# Fitting a minibinder to the sheet of ribosomal protein bS6

The surface this binder covers is the open face of a beta sheet, where hydrophobic and charged side chains mingle, together with an exposed edge strand and the neighbouring loops. It belongs to bS6, a protein of the small ribosomal subunit. The 69-residue minibinder lays its first helix across the face and pairs its second strand with the edge.

Target sequence: MANYELTYIVRPDLDKDAKAALVTRFDSILSDNGAKIDKSEDWDTRRFAYEINNYRQGTYHIVTFSSEDEKAVNEFDRLAKISGDILRHMIVAVDLEKLADAHAKQAAATQRAAERRAQREAERNAAQAQSSASNQARTAATTSGK

Starting binder: SEEEEYEEVLKEFKEAYKELVKSIMENNLDETELSKELDKVEAILKKSEKFKDWEVVGKGENFLVFERV

All structures here, and all verdicts on whether a mutation strengthens, weakens or maintains binding, are computed rather than measured. Each round mutates the running best and is compared with it. Residues belong to the binder unless marked as the target's.

## The first helix and the sheet face

Round 1 makes L10Y/K18E, which is expected to help and becomes the running best. Leu10 grazes target Leu96, whereas Tyr10 grazes target Asn3 and Val94. Lys18 hardly reaches target Glu5, while Glu18 rests against both it and target Trp43. Neighbouring acids should repel, so the added packing or the tyrosine may outweigh that cost.

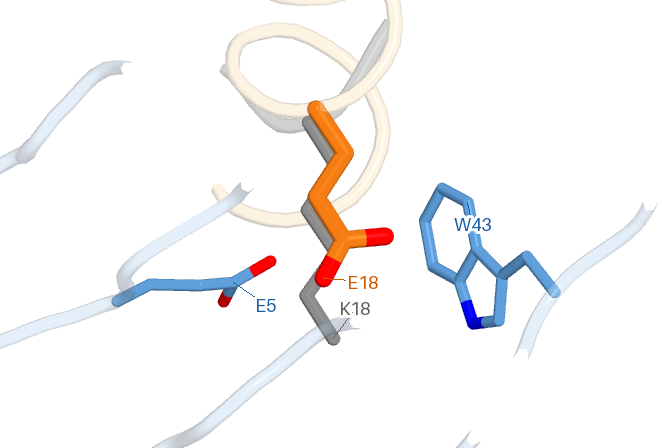
K18E near target Glu5 and Trp43, with the old binder overlaid on the new pose (old side chain gray, new orange, target residues blue). These views use one predicted model apiece and draw its polar contacts as dashes; the description keeps to bonds found in a majority of the models.

Round 2, Y6E/E18R, is also expected to help, and both mutations carry forward. The pose shifts, and position 6 gives up its contact with target Leu99. Arg18 keeps the packing against target Glu5 and Trp43 but turns the repulsion into a salt bridge with that glutamate, a plausible source of the gain.

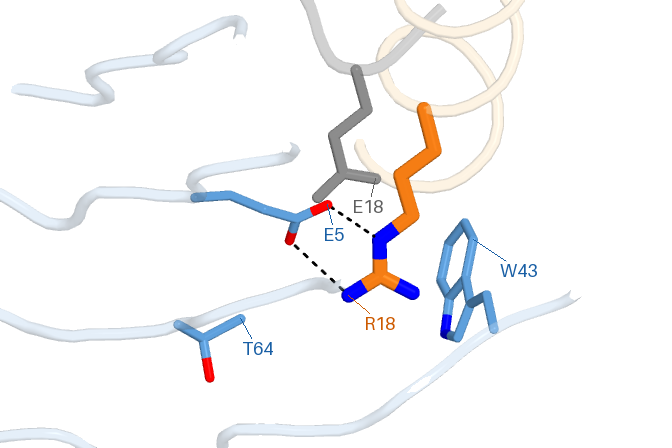
E18R beside target Glu5, Trp43 and Thr64.

## The strand pairing and the middle of the helix

In round 3, E61Q/F66K is expected to hurt badly. In the running best, Glu61 has a backbone hydrogen bond with target Arg88, while Phe66 covers target Val92 and pairs its backbone with target Ala93 and Asp95. The variant cannot be placed reliably, perhaps because a charged lysine poorly replaces a ring on that hydrophobic spot.

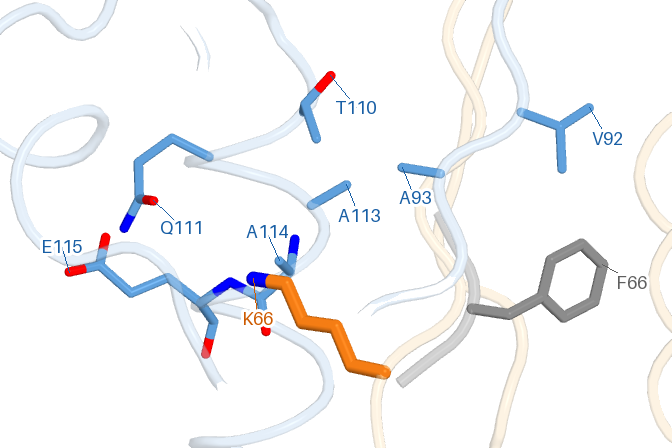
F66K overlaid on the earlier pose, near target Val92 and Ala93.

Round 4 tries Y10L/K22P, a pair expected to hurt. Leu10 meets target Val94 and Leu96. Pro22 keeps the lysine's contact with target Trp43, adds target Tyr60 and removes a positive charge beside target Arg46. But proline tends to distort helices, which may explain why the pose shifts and Ile24 and Met25 lose backbone hydrogen bonds to the target.

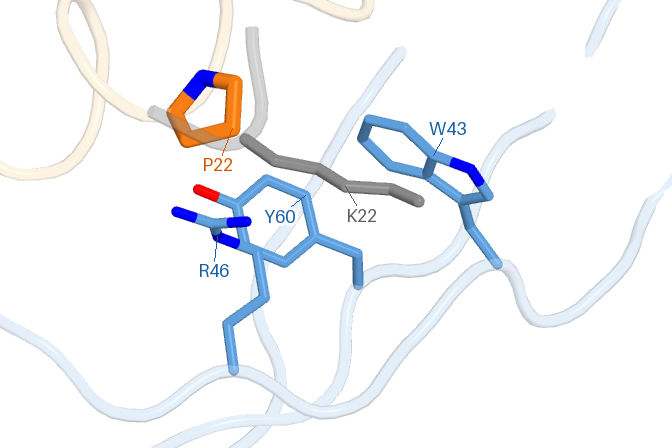
K22P among target Trp43, Arg46 and Tyr60.

R18H/G58R, in round 5, is expected to hurt as well. His18 hydrogen-bonds to target Glu5 but lacks the arginine's salt bridge and its contact with target Trp43, and the binder moves. Position 58 has no lasting target contact either way, so suspicion falls on the shorter, mostly neutral histidine.

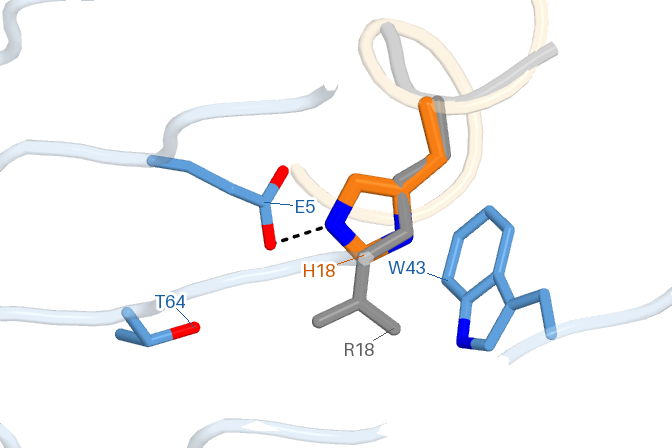
R18H with target Glu5, Trp43 and Thr64.

Round 6 brings K22L/E26Q, which is expected to help and gives a new running best. Leu22 lies against target Trp43 and Tyr60, without the lysine's like charge near target Arg46. Gln26 gives up the glutamate's salt bridge to that arginine and its contacts with target Phe48 and Tyr60, but retains backbone pairing with target Ala49. Meanwhile Arg18 gains target Glu41 and Ile62. A better hydrophobic fit may repay the losses.

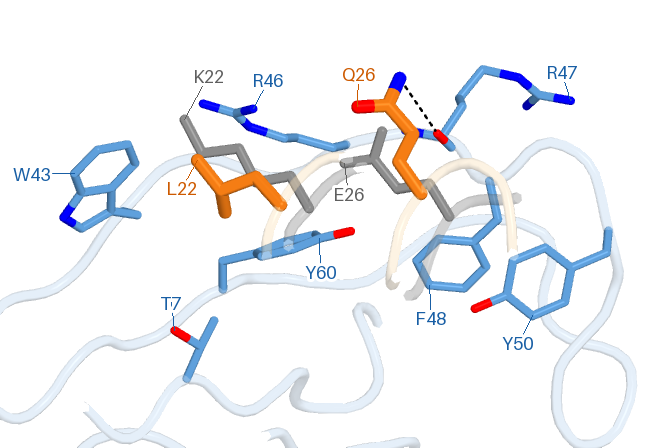
K22L/E26Q near target Trp43, Arg46, Phe48 and Tyr60.

## Around the end of the edge strand

Round 7's V9I/E67K is expected to help, and is kept. Neither valine nor isoleucine at position 9 holds a target contact. Glu67 sits close to the similarly charged target Asp95, whereas Lys67 settles against it, so relief of repulsion is the likely benefit. Nearby, Phe51 picks up target Leu96, and Trp54 hydrogen-bonds to the backbone of target Asp95.

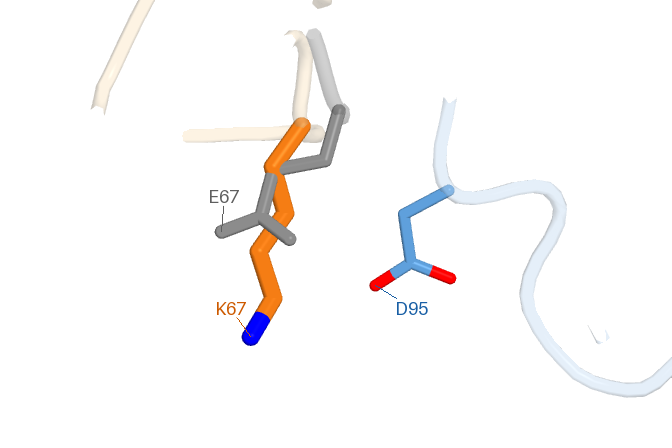
E67K beside target Asp95, with the old binder overlaid on the new pose.

With L22Q/R68H, round 8 is expected to hurt considerably. Gln22 trades the leucine's contact with target Trp43 for a hydrogen bond to target Arg46. His68 touches target Lys98 in place of the arginine's salt bridge to target Glu97. The pose shifts and Arg18 loses target Glu41; either mutation could be responsible.

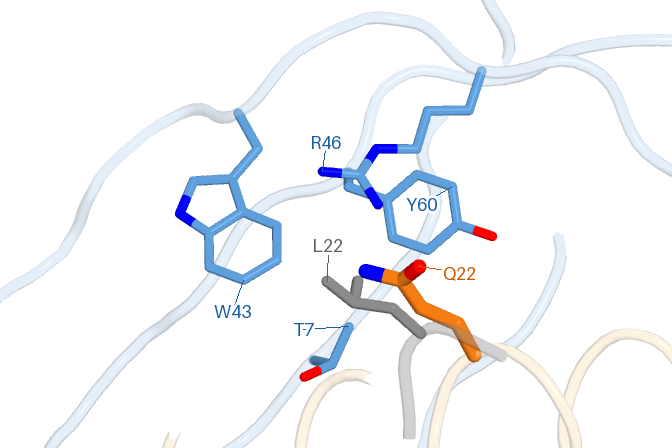
L22Q among target Thr7, Trp43, Arg46 and Tyr60.

Round 9 introduces Y10H/F13W and is expected to hurt a great deal. Tyr10 by now hydrogen-bonds to target Asn3, while His10 finds no stable partner. Trp13 rests on target Val94 as the phenylalanine does, but its bulk may contribute to a shift that separates Phe51 from target Leu96 and Arg18 from target Glu41.

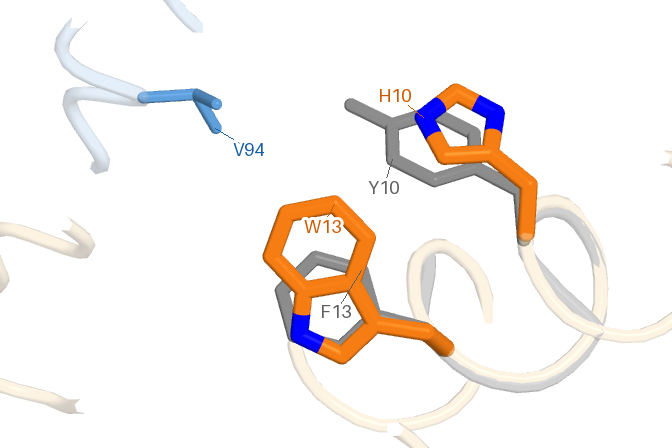
Y10H/F13W near target Val94, with the old binder overlaid on the new pose.

## Along the helix and the paired strand

Y17F/Q26V, in round 10, is expected to hurt severely. Tyr17 normally lies against target Glu5 and Val92, and Gln26 bonds to the backbone of target Arg47 and Ala49. No trustworthy pose emerges for the variant. Losing the tyrosine hydroxyl could matter, as could putting a beta-branched valine in the helix.

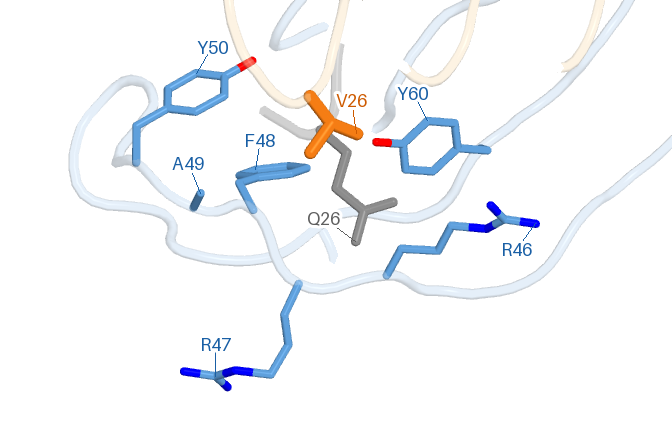
Q26V overlaid on the earlier pose, near target Arg47, Phe48 and Ala49.

Round 11 tests E42W/V65K, also expected to hurt greatly. Position 42 stays off the interface, and Lys65 touches target Ala93 just as the valine does. Yet the pose shifts, and neighbouring Leu64 loses target Val92. Valine may support the strand better, though the mutated residues' own contacts do not explain the result.

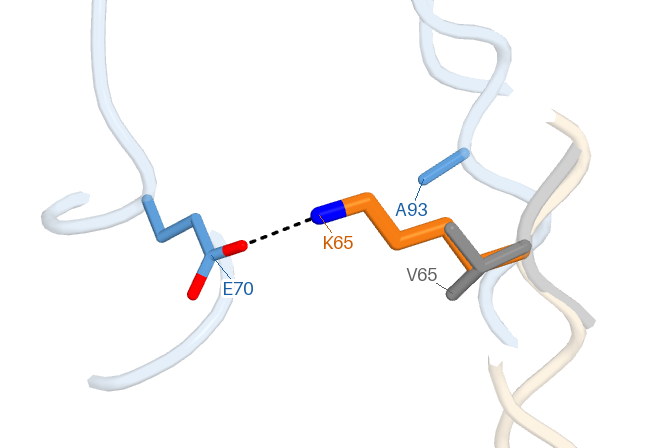
V65K with target Glu70 and Ala93.

Round 12 swaps basic residues with R18K/K67R, and is expected to hurt substantially. Arg18 bridges to target Glu5 and Glu41 while lying against target Trp43 and Ile62; Lys18 retains only the tryptophan contact. Arg67 adds a salt bridge to target Asp95, apparently too little compensation. Arginine's broad guanidinium group probably spans the acids near position 18 better than lysine's amine.

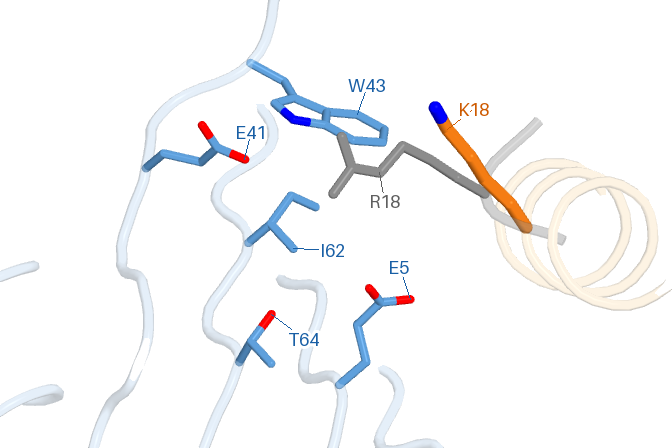
R18K among target Glu5, Glu41, Trp43 and Ile62.

In round 13, R18W/N27F is expected to hurt heavily. Tryptophan cannot reproduce the salt bridges from Arg18 to target Glu5 and Glu41, and Phe27 puts a large ring where asparagine only brushes target Ala49 and Tyr50. The variant's placement is too uncertain to describe new contacts.

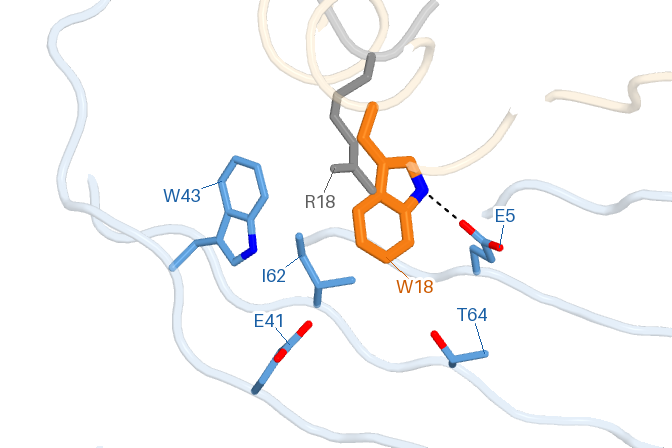
R18W with target Glu5, Glu41, Trp43 and Ile62.

## The tip of the helix

Round 14 makes I24V/N28T, which is expected to hurt markedly. Val24 loses the isoleucine's contact with target Met90 and its backbone hydrogen bond with target Arg88. Thr28 still bonds to that arginine, now through backbone, but lacks the asparagine's contact with target Tyr50. The pose shifts and contacts as distant as Tyr10's disappear, suggesting that the tip helps seat the whole helix.

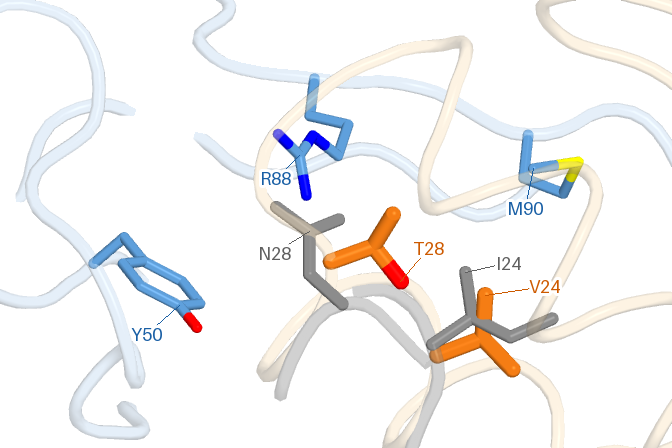
I24V/N28T beside target Tyr50, Arg88 and Met90.

Q26I/F66D follows in round 15 and is expected to hurt badly. There is no dependable pose to inspect, but chemistry suggests problems at both sites. Isoleucine's side chain cannot make the glutamine's hydrogen bond to the backbone of target Arg47, and aspartate puts a charge where Phe66 covers target Val92 and Val94.

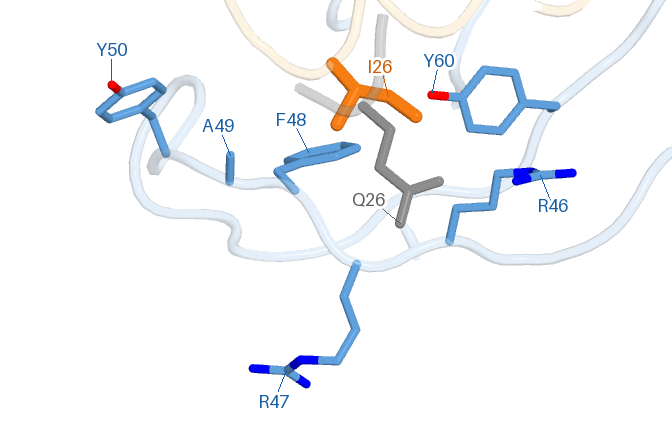
Q26I near target Arg46, Arg47, Phe48 and Ala49.

Round 16, Q26R/D53G, is expected to hurt a lot. Arg26 preserves backbone pairing with target Ala49 but drops the bond to target Arg47, and packing thins at Arg18, Ile24 and Met25. A positive charge may be unwelcome beside this arginine-bearing stretch of the target. Position 53 has no persistent target contact before or after, though glycine could loosen its loop.

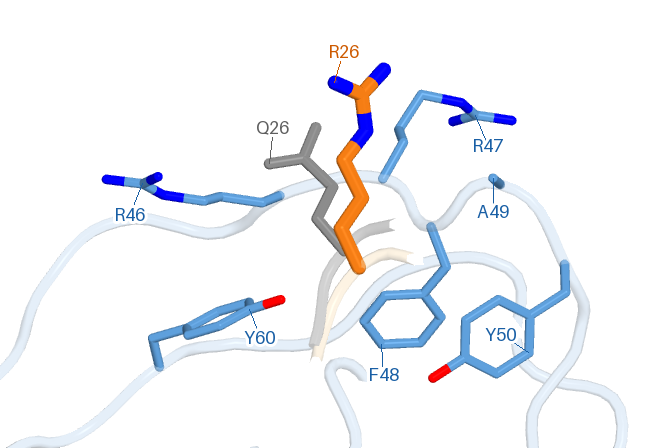
Q26R near target Arg46, Arg47, Ala49 and Tyr60.

In round 17, M25G/E61Q is expected to hurt severely. Met25 nestles among target Thr7, Ile9, Tyr60, Arg88, His89 and Met90, and Glu61 has a backbone bond with target Arg88. The variant yields no credible pose. Glycine would empty the methionine's site and could weaken the helix, but E61Q, also present in round 3, may share the blame.

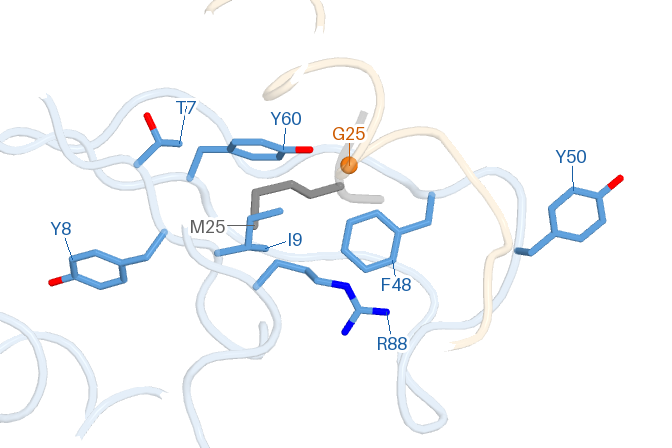
M25G among target Thr7, Ile9, Tyr60 and Arg88.

## The helix's polar contacts

Round 18 restores starting residues with Y10L/R18K, a move expected to hurt greatly. Leu10 loses the tyrosine's hydrogen bond to target Asn3. Lys18 keeps a salt bridge to target Glu5 but lets go of target Glu41, Trp43 and Ile62, and the pose shifts. As in round 12, positive charge alone seems insufficient.

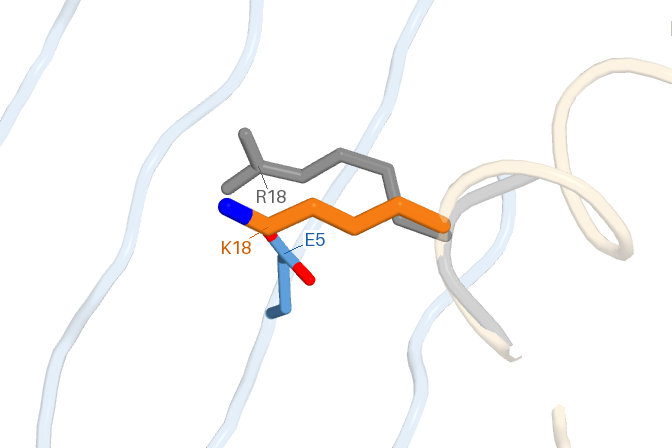
R18K beside target Glu5, with the old binder overlaid on the new pose.

## What this surface wants

The overall best is the design from round 7, predicted to bind far better than the start. It carries Y6E/V9I/L10Y/K18R/K22L/E26Q/E67K.

Final binder: SEEEEEEEIYKEFKEAYRELVLSIMQNNLDETELSKELDKVEAILKKSEKFKDWEVVGKGENFLVFKRV

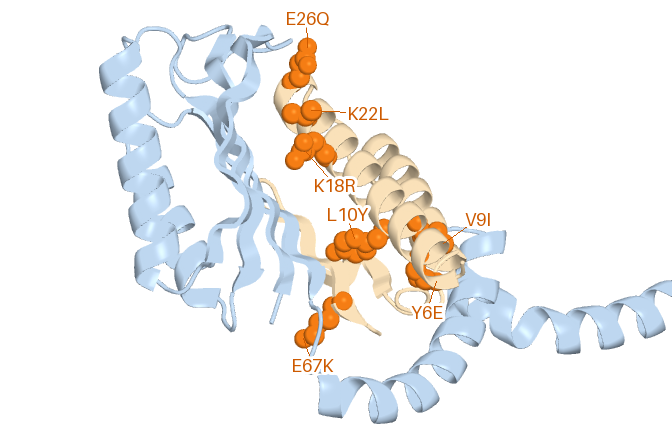
The final complex, with the target pale blue, the binder pale orange and side chains that differ from the start as orange spheres.

Because mutations come in pairs, preferences at single positions remain inferences. The predictions favor a hydrophobic helix face: Val21, Ile24 and Met25 around target Met90, Leu22 against target Trp43 and Tyr60, and Phe13 and Tyr17 over target Val94 and Val92. Around it they favor specific polar partners: arginine at 18 for target Glu5 and Glu41, tyrosine at 10 for target Asn3, glutamine at 26 for the backbone of target Arg47, and asparagine at 28 for target Tyr50 and Arg88.

Along the edge, they favor backbone pairing through Asn62, Leu64 and Phe66, with hydrophobic side chains at 64 to 66 and then Lys67 and Arg68 facing target Asp95 and Glu97.

Designs fare worse in the predictions with charges at 65 or 66, proline or glutamine at 22, trimmed side chains at 24 or 25, or valine, isoleucine or arginine at 26. Even lysine looks like a poor substitute for Arg18, where shape and reach appear to matter along with charge.